Side-chain swaps in a minibinder for a hemerythrin-like protein

The target is a hemerythrin-like domain-containing protein from Gammaproteobacteria.

Target sequence: MKMQWTDEYEIGIGVIDGQHQRIVEYINRIDDFEQSGDQEAMNDVLASLVDYTLSHFAFEEALMEDVGYQELAEHKLTHDSFRRQIERLKARHDQGEKVAVELSEMLLTWLLKHIMTDDQSYAPQVRKQLLTTPMQEQKNWVRRATERFFS

Starting binder: NALRRSSFSEDEIREFFRELLARFVAKLRRKLGDGDEDEREFRFRVKLFREFMEPLMEWFLAQAQQ

Predicted starting complex, target first:
């Protein structure tokens, strides 16, 4: 089932909104490849979806940390809970189960709720901080996010 | 705002992201072997890293031009 991205899911931080849109694009491609039966393409897009989603979580956490968002620990718990679900699905995939549709449906449902609740909570503080944060400090956010994901 | 604009040129921002990619490439090469499957995995991972980084770079470039 394809999801159409609309402005109602935007939190007003362009880089984050773009990352959310890319995750939805990967989810939609899983639906396309399920219909075509191309398992190699399905495995590739599944790997992309997982890696991009984990990178996105790490980037959000780095942003929240750098702006001193008071509820970062609670926000991380929602990410950690979903990370564990991803790990369980990856283990089943490694054992030969077809999990791509299950993961994409689970992720889409979770993501839309997460955006409209948890991400909206941090957005005002990050938007305010962007206008006053030196570029060097912003580079630190990016460096930390990339190192966490690819470590 | 003028201080931030004068401190970071478009070239400096592009160099920063080039440096991030170079470090990721070096780390990935140390992790992977040198077989055909490893080279395919390397190209896939580099492509994915770029797809994550390009929106970030464009965001930085937009800030520097304001």
């Amino acid at each position: 089932m394809k999801m159409q991205w609309t402005d109602e899911y935007e939190i007003g931080i362009g880089v984050i909104d773009g990352q959310h849109q890319r995750i939805v694009e990967y989810i939609n491609r899983i639906d396309d490849f399920e219909q075509s039966g191309d398992q190699e393409a399905m495995n590739d897009v599944l790997a992309s979806l997982v890696d991009y989603t984990l990178s996105h979580f790490a980037f959000e956490e780095a942003l929240m940390e750098d702006v001193g968002y008071q509820e970062l620990a609670e926000h991380k718990l929602t990410h950690d809970s979903f990370r564990r679900q991803i790990e369980r699905l990856k283990a089943r995939h490694d054992q030969g189960e077809k999990v791509a549709v299950e993961l994409s449906e689970m992720l889409l449902t979770w993501l839309l709720k997460h955006i409209m609740t948890d991400d909206q909570s941090y957005a005002p503080q990050v938007r305010k901080q962007l206008l006053t944060t030196p570029m060097q400090e912003q580079k630190n956010w990016v460096r930390r996010a990339t190192e966490r994901f690819f470590s | 705002n003028a201080l931030r604009r004068s401190s970071f040129s478009e070239d400096e921002i592009r160099e920063f992201f080039r440096e991030l990619l170079a470090r990721f490439v070096a780390k990935l090469r140390r992790k992977l072997g040198d077989g055909d499957e490893d080279e395919r995995e390397f190209r896939f991972r580099v492509k994915l890293f770029r797809e994550f980084m390009e929106p970030l770079m464009e965001w930085f470039l937009a800030q520097a031009q304001q």

All structures and outcomes here are predictions from modelled complexes, not measurements.

The starting binder served as the template, the best design so far, against which each step was compared. The first swap was F16W, on binder helix 1, where phenylalanine lay against the target's K139 and V142. Predicted affinity stayed about level. Tryptophan kept those partners, though the binder's Q63 lost a hydrogen bond to target Q138. The larger ring apparently fitted without adding anything, and the template stayed as it was.

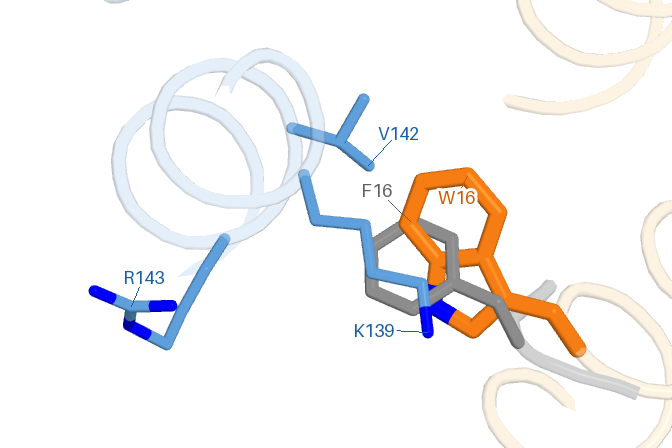
F16W beside target K139, V142 and R143, with the old side chain in gray, the new one in orange and target residues in blue. Here and below, any dashes link polar atoms that lie close in one sampled model; the text counts only contacts that most of the models share.

Next came F60R, on binder helix 2. F60 nestled among the target's M135, Q138, K139 and V142. The predicted effect was strongly negative, and the variant had no reliable pose. That patch offers mostly nonpolar side-chain surface, which probably suits a phenyl ring much better than a charged group.

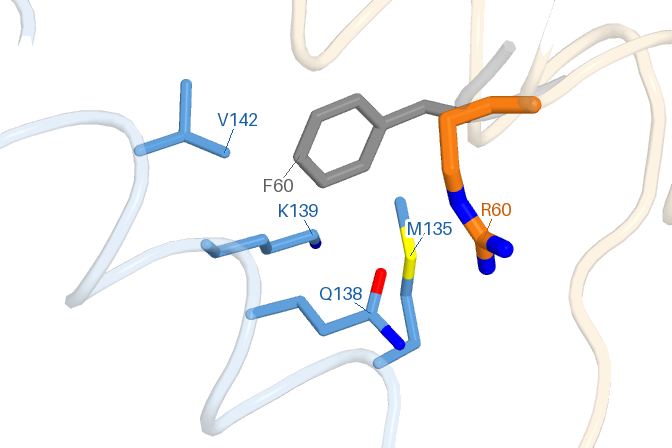
F60R with target M135, Q138, K139 and V142.

F24I and R45M came together. On helix 1, F24 rested on target F150, while on helix 2, R45 formed a salt bridge with target D51. The pair ranked lower, with no trustworthy placement on the target. Losing the aromatic pairing, the charge pairing or both could have been responsible.

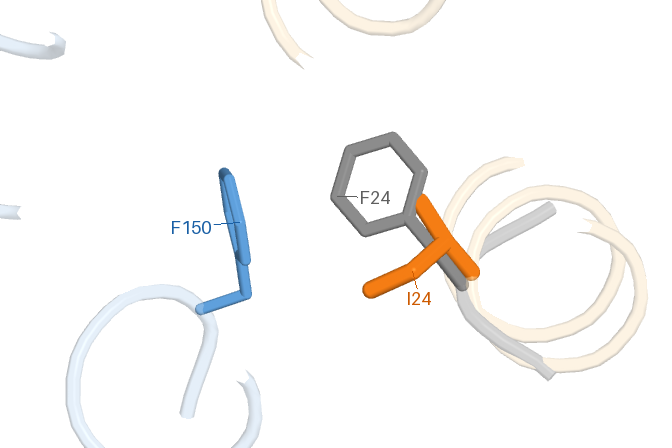
F24I near target F150, with the variant laid onto the earlier design's pose.

The following step combined R4K and R45Q. R4, in the binder's opening loop, had no lasting target contact, while R45 paired with target D51. Predicted affinity decreased, and the binding geometry was uncertain. Glutamine cannot form a salt bridge, which makes position 45 the likelier cause, although the swaps were not separated.

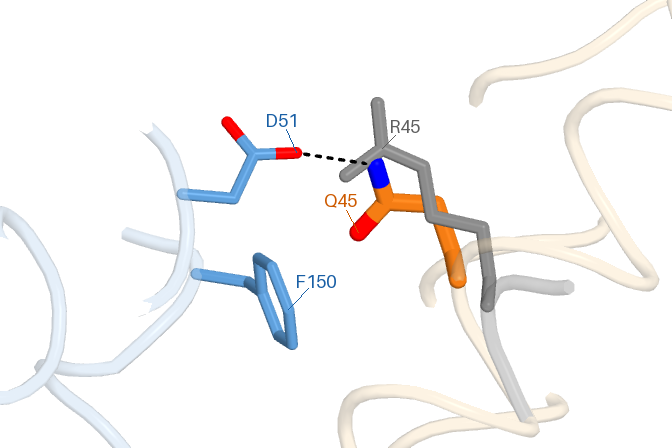
R45Q with target D51 and F150.

R4L changed that unengaged loop arginine alone. The swap was predicted to be tolerated, ranking about even with the template. Leucine found no steady partner either, suggesting that this position contributes little. The arginine stayed.

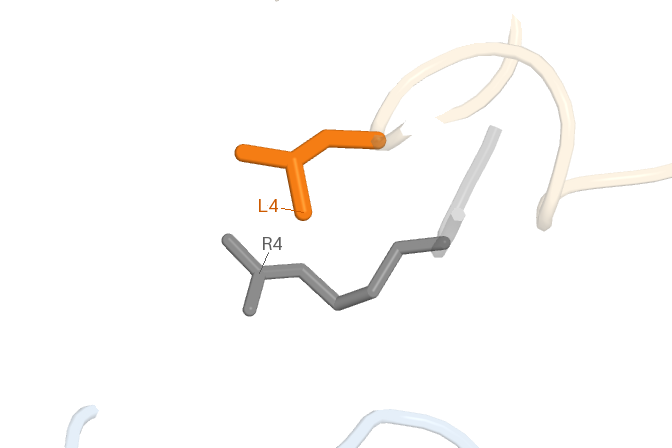
R4L, with the old binder laid onto the new pose and no target residue close enough to draw.

R4E was then paired with L56E. Unlike the loop residue, L56 on helix 2 sat against the target, at V15, F59 and V142. The modelled interaction became much weaker, and no dependable pose emerged. Burying a carboxylate among such hydrophobic residues is costly, so L56E is the natural suspect, though it was not tried alone.

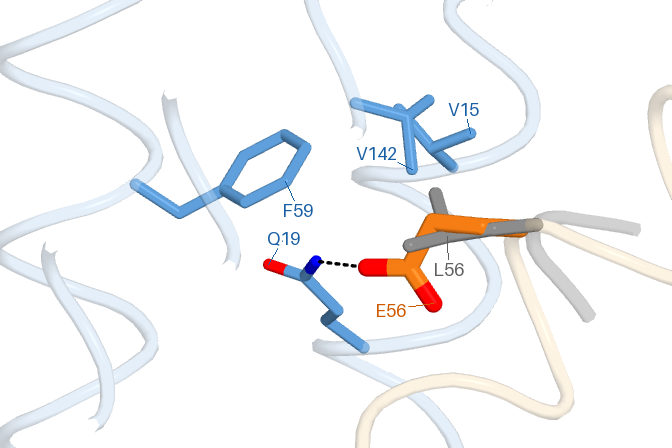
L56E with target V15, Q19, F59 and V142.

K27R altered a helix 1 lysine that only grazed the target's E147, F150 and S151. The predicted effect was neutral. Arginine brushed E147 and F150 just as lightly, so exchanging one positive side chain for another seemed to matter little, and lysine remained.

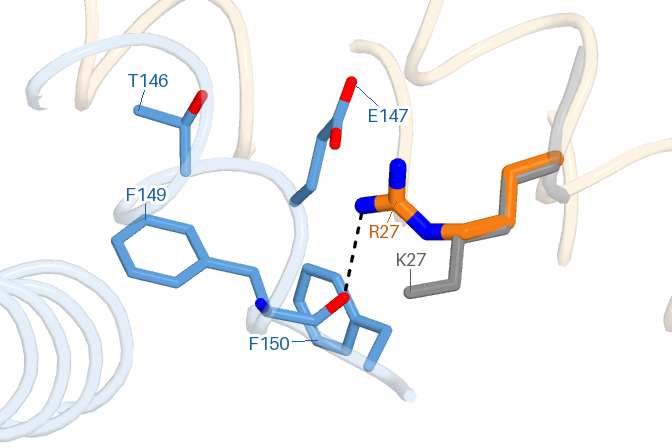
K27R near target T146, E147, F149 and F150, with the old binder laid onto the new pose.

Another step joined R4F with L20D. R4 had no regular partner, and L20 on helix 1 leaned on target R143. This combination was predicted to be damaging, and its pose was unreliable. Aspartate removes most of leucine's nonpolar surface, but this step alone could not assign the loss to either swap.

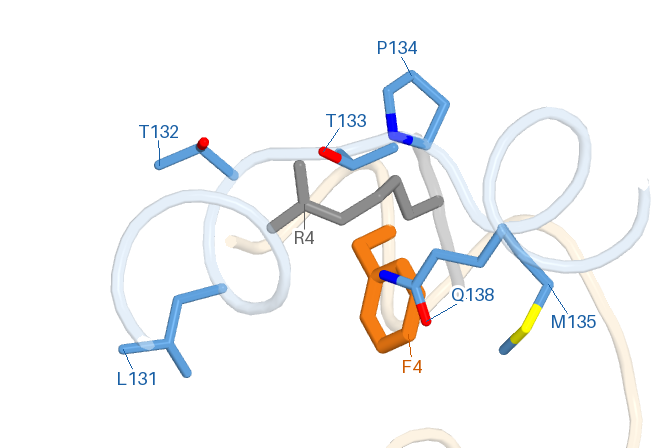
R4F with target L131, T132, T133, P134, M135 and Q138.

F60H returned to the ring held by target M135, Q138, K139 and V142. Predicted affinity fell, though less than with arginine, and the model gave no convincing placement. Histidine keeps a flat ring but is smaller and more polar, so the site probably needs hydrophobicity as well as shape.

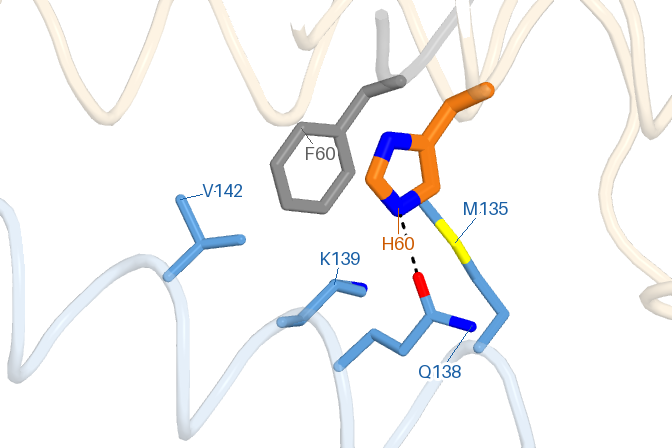
F60H with target M135, Q138, K139 and V142.

R45K and L48I were made together on helix 2. R45 had the salt bridge to target D51, and L48 lay against target S48 and D51. Predicted affinity increased, and this variant became the template. K45 preserved the bridge, while I48 rested on target Y52. Elsewhere, binder I13 reached target M135 and binder R40 formed a salt bridge with target D44. Keeping the charge while reshaping the nearby packing may have seated the helix better, but neither swap can claim the credit alone.

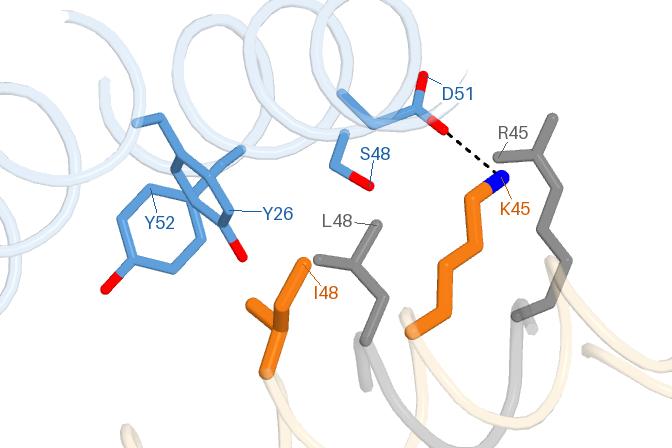
L48I and R45K with target Y26, S48, D51 and Y52.

L56V shortened a binder leucine that, in this new template, was in contact only with target V142. The modelled interaction got stronger, and the swap was carried forward. Despite being smaller, valine met target V15 and F59 as well as V142. A compact, branched side chain probably fitted this hydrophobic patch more snugly, without the charge that glutamate had brought.

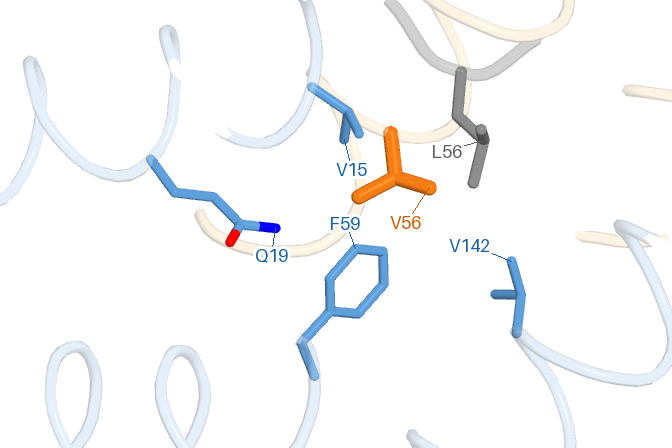
L56V with target V15, Q19, F59 and V142.

L20D was then tried by itself, replacing the leucine that lay along target R143. It ranked lower than the template. Yet aspartate made a salt bridge with R143 and a hydrogen bond to target T146, while binder K27 lost a hydrogen bond to the backbone of target E147. The new polar contacts may not have repaid the loss of nonpolar packing and the cost of pulling water away from a carboxylate.

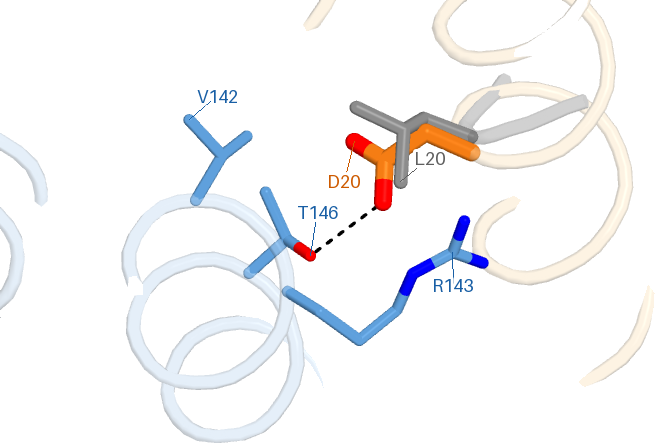
L20D with target V142, R143 and T146.

F60E put an acid in place of the ring surrounded by target M135, Q138, K139 and V142. Predicted affinity dropped sharply. Glutamate only skimmed M135, Q138 and V142, and made no salt bridge with K139. Binder I13 and K27 also lost target contacts. With either charge and histidine all faring poorly, hydrophobic bulk looked like the requirement here.

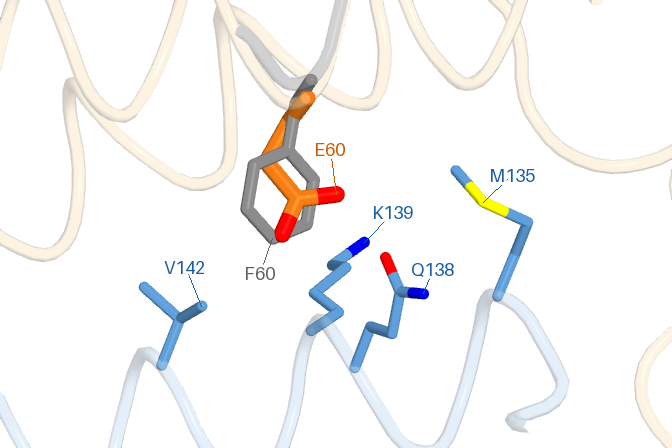
F60E with target M135, Q138, K139 and V142.

F44Y added a hydroxyl to a helix 2 ring that sat on the target's A47 and S48. The modelled interaction was essentially unchanged, so the template was kept. Tyrosine hydrogen-bonded to target D51 and the backbone of A47, but binder K45 lost its salt bridge to D51. The gains and the loss may have cancelled.

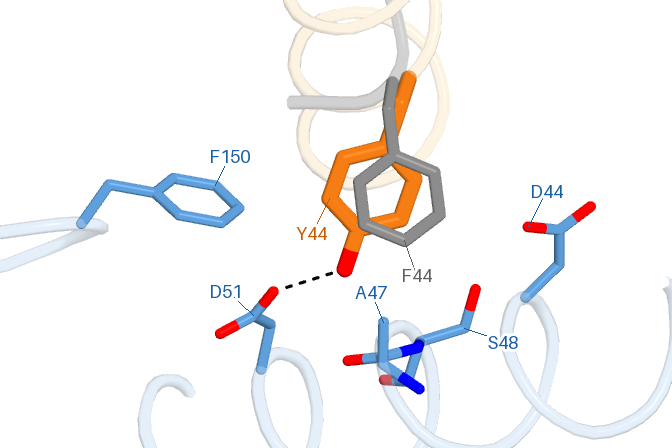
F44Y with target D44, A47, S48, D51 and F150.

F16L removed the helix 1 ring that rested on target K139 and V142. The swap was predicted to be severely damaging. Leucine touched K139 and R143 but not V142, and binder V56 lost its contact with V142 too. Since tryptophan had been tolerated, this position probably needs a broad aromatic side chain to support the surrounding packing.

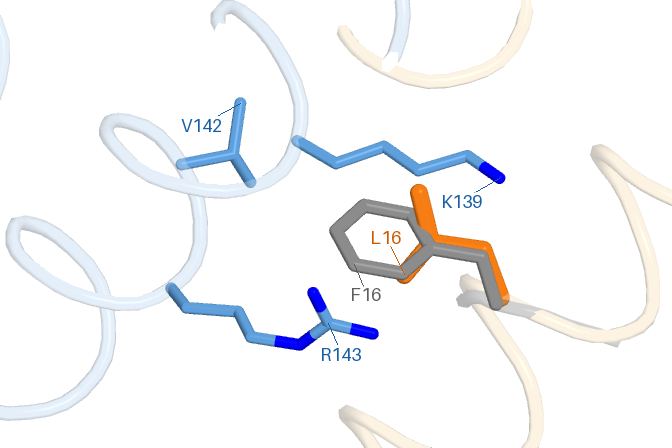
F16L with target K139, V142 and R143.

F44H revisited the phenylalanine lying on target A47 and S48. Predicted affinity rose substantially, and this design took over as the template. Histidine kept both contacts and added a hydrogen bond to target D51, while binder K45 held on to its salt bridge. Unlike the longer tyrosine, this small polar ring could apparently share the aspartate with the lysine.

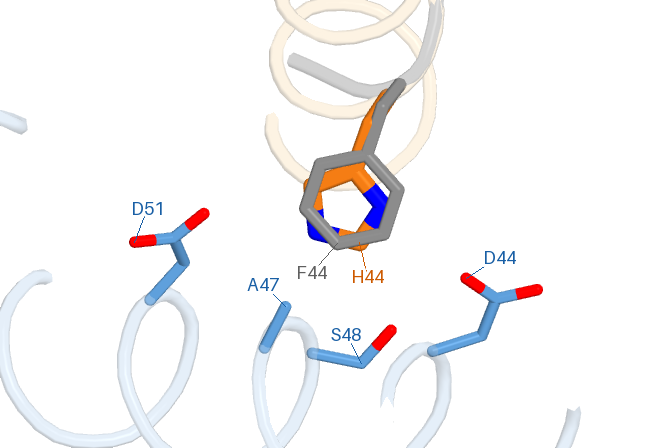
F44H with target D44, A47, S48 and D51.

I48T changed a binder isoleucine that now lay against target S48, D51 and Y52. The variant ranked about the same, and isoleucine was retained. Threonine stayed on Y52 and hydrogen-bonded to S48, but binder H44 lost its bond to D51. One polar contact seemed to have been traded for another.

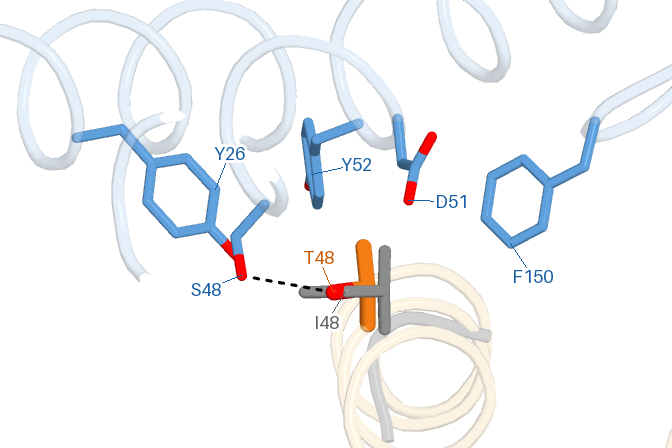
I48T with target Y26, S48, D51, Y52 and F150.

The best design overall carried F44H, R45K, L48I and L56V. It ranked far higher than the starting binder, and its interface was modelled with confidence.

Final binder: NALRRSSFSEDEIREFFRELLARFVAKLRRKLGDGDEDEREFRHKVKIFREFMEPVMEWFLAQAQQ

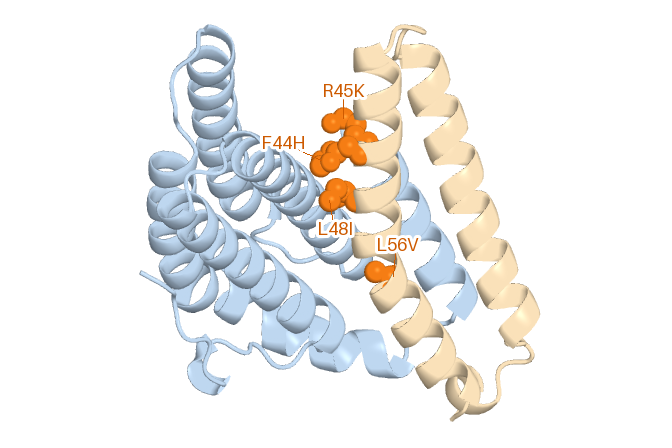
The whole final complex, with the target in pale blue, the binder in pale orange and side chains that differ from the start as orange spheres.

For this target, the predictions favor hydrophobic packing around V142: phenylalanine at binder position 60, a large aromatic ring at 16 and a compact valine at 56. Around target D51, they favor histidine at binder position 44 beside a positive residue at 45. Lysine there did well together with isoleucine at 48, where threonine was also tolerated. Against target R143, they prefer leucine to aspartate at binder position 20.

The binder's F8, F24, F49, F52, M53 and W59 supplied further packing, and E19, E51 and Q63 made polar contacts, but none was tested alone. Binder position 4 made no steady contact, and position 27 accepted arginine. The predictions argue against charged or polar residues at 60 and shrinking 16 to leucine. Less certainly, because other swaps came along, they also discourage a charge at 56 or a neutral residue at 45.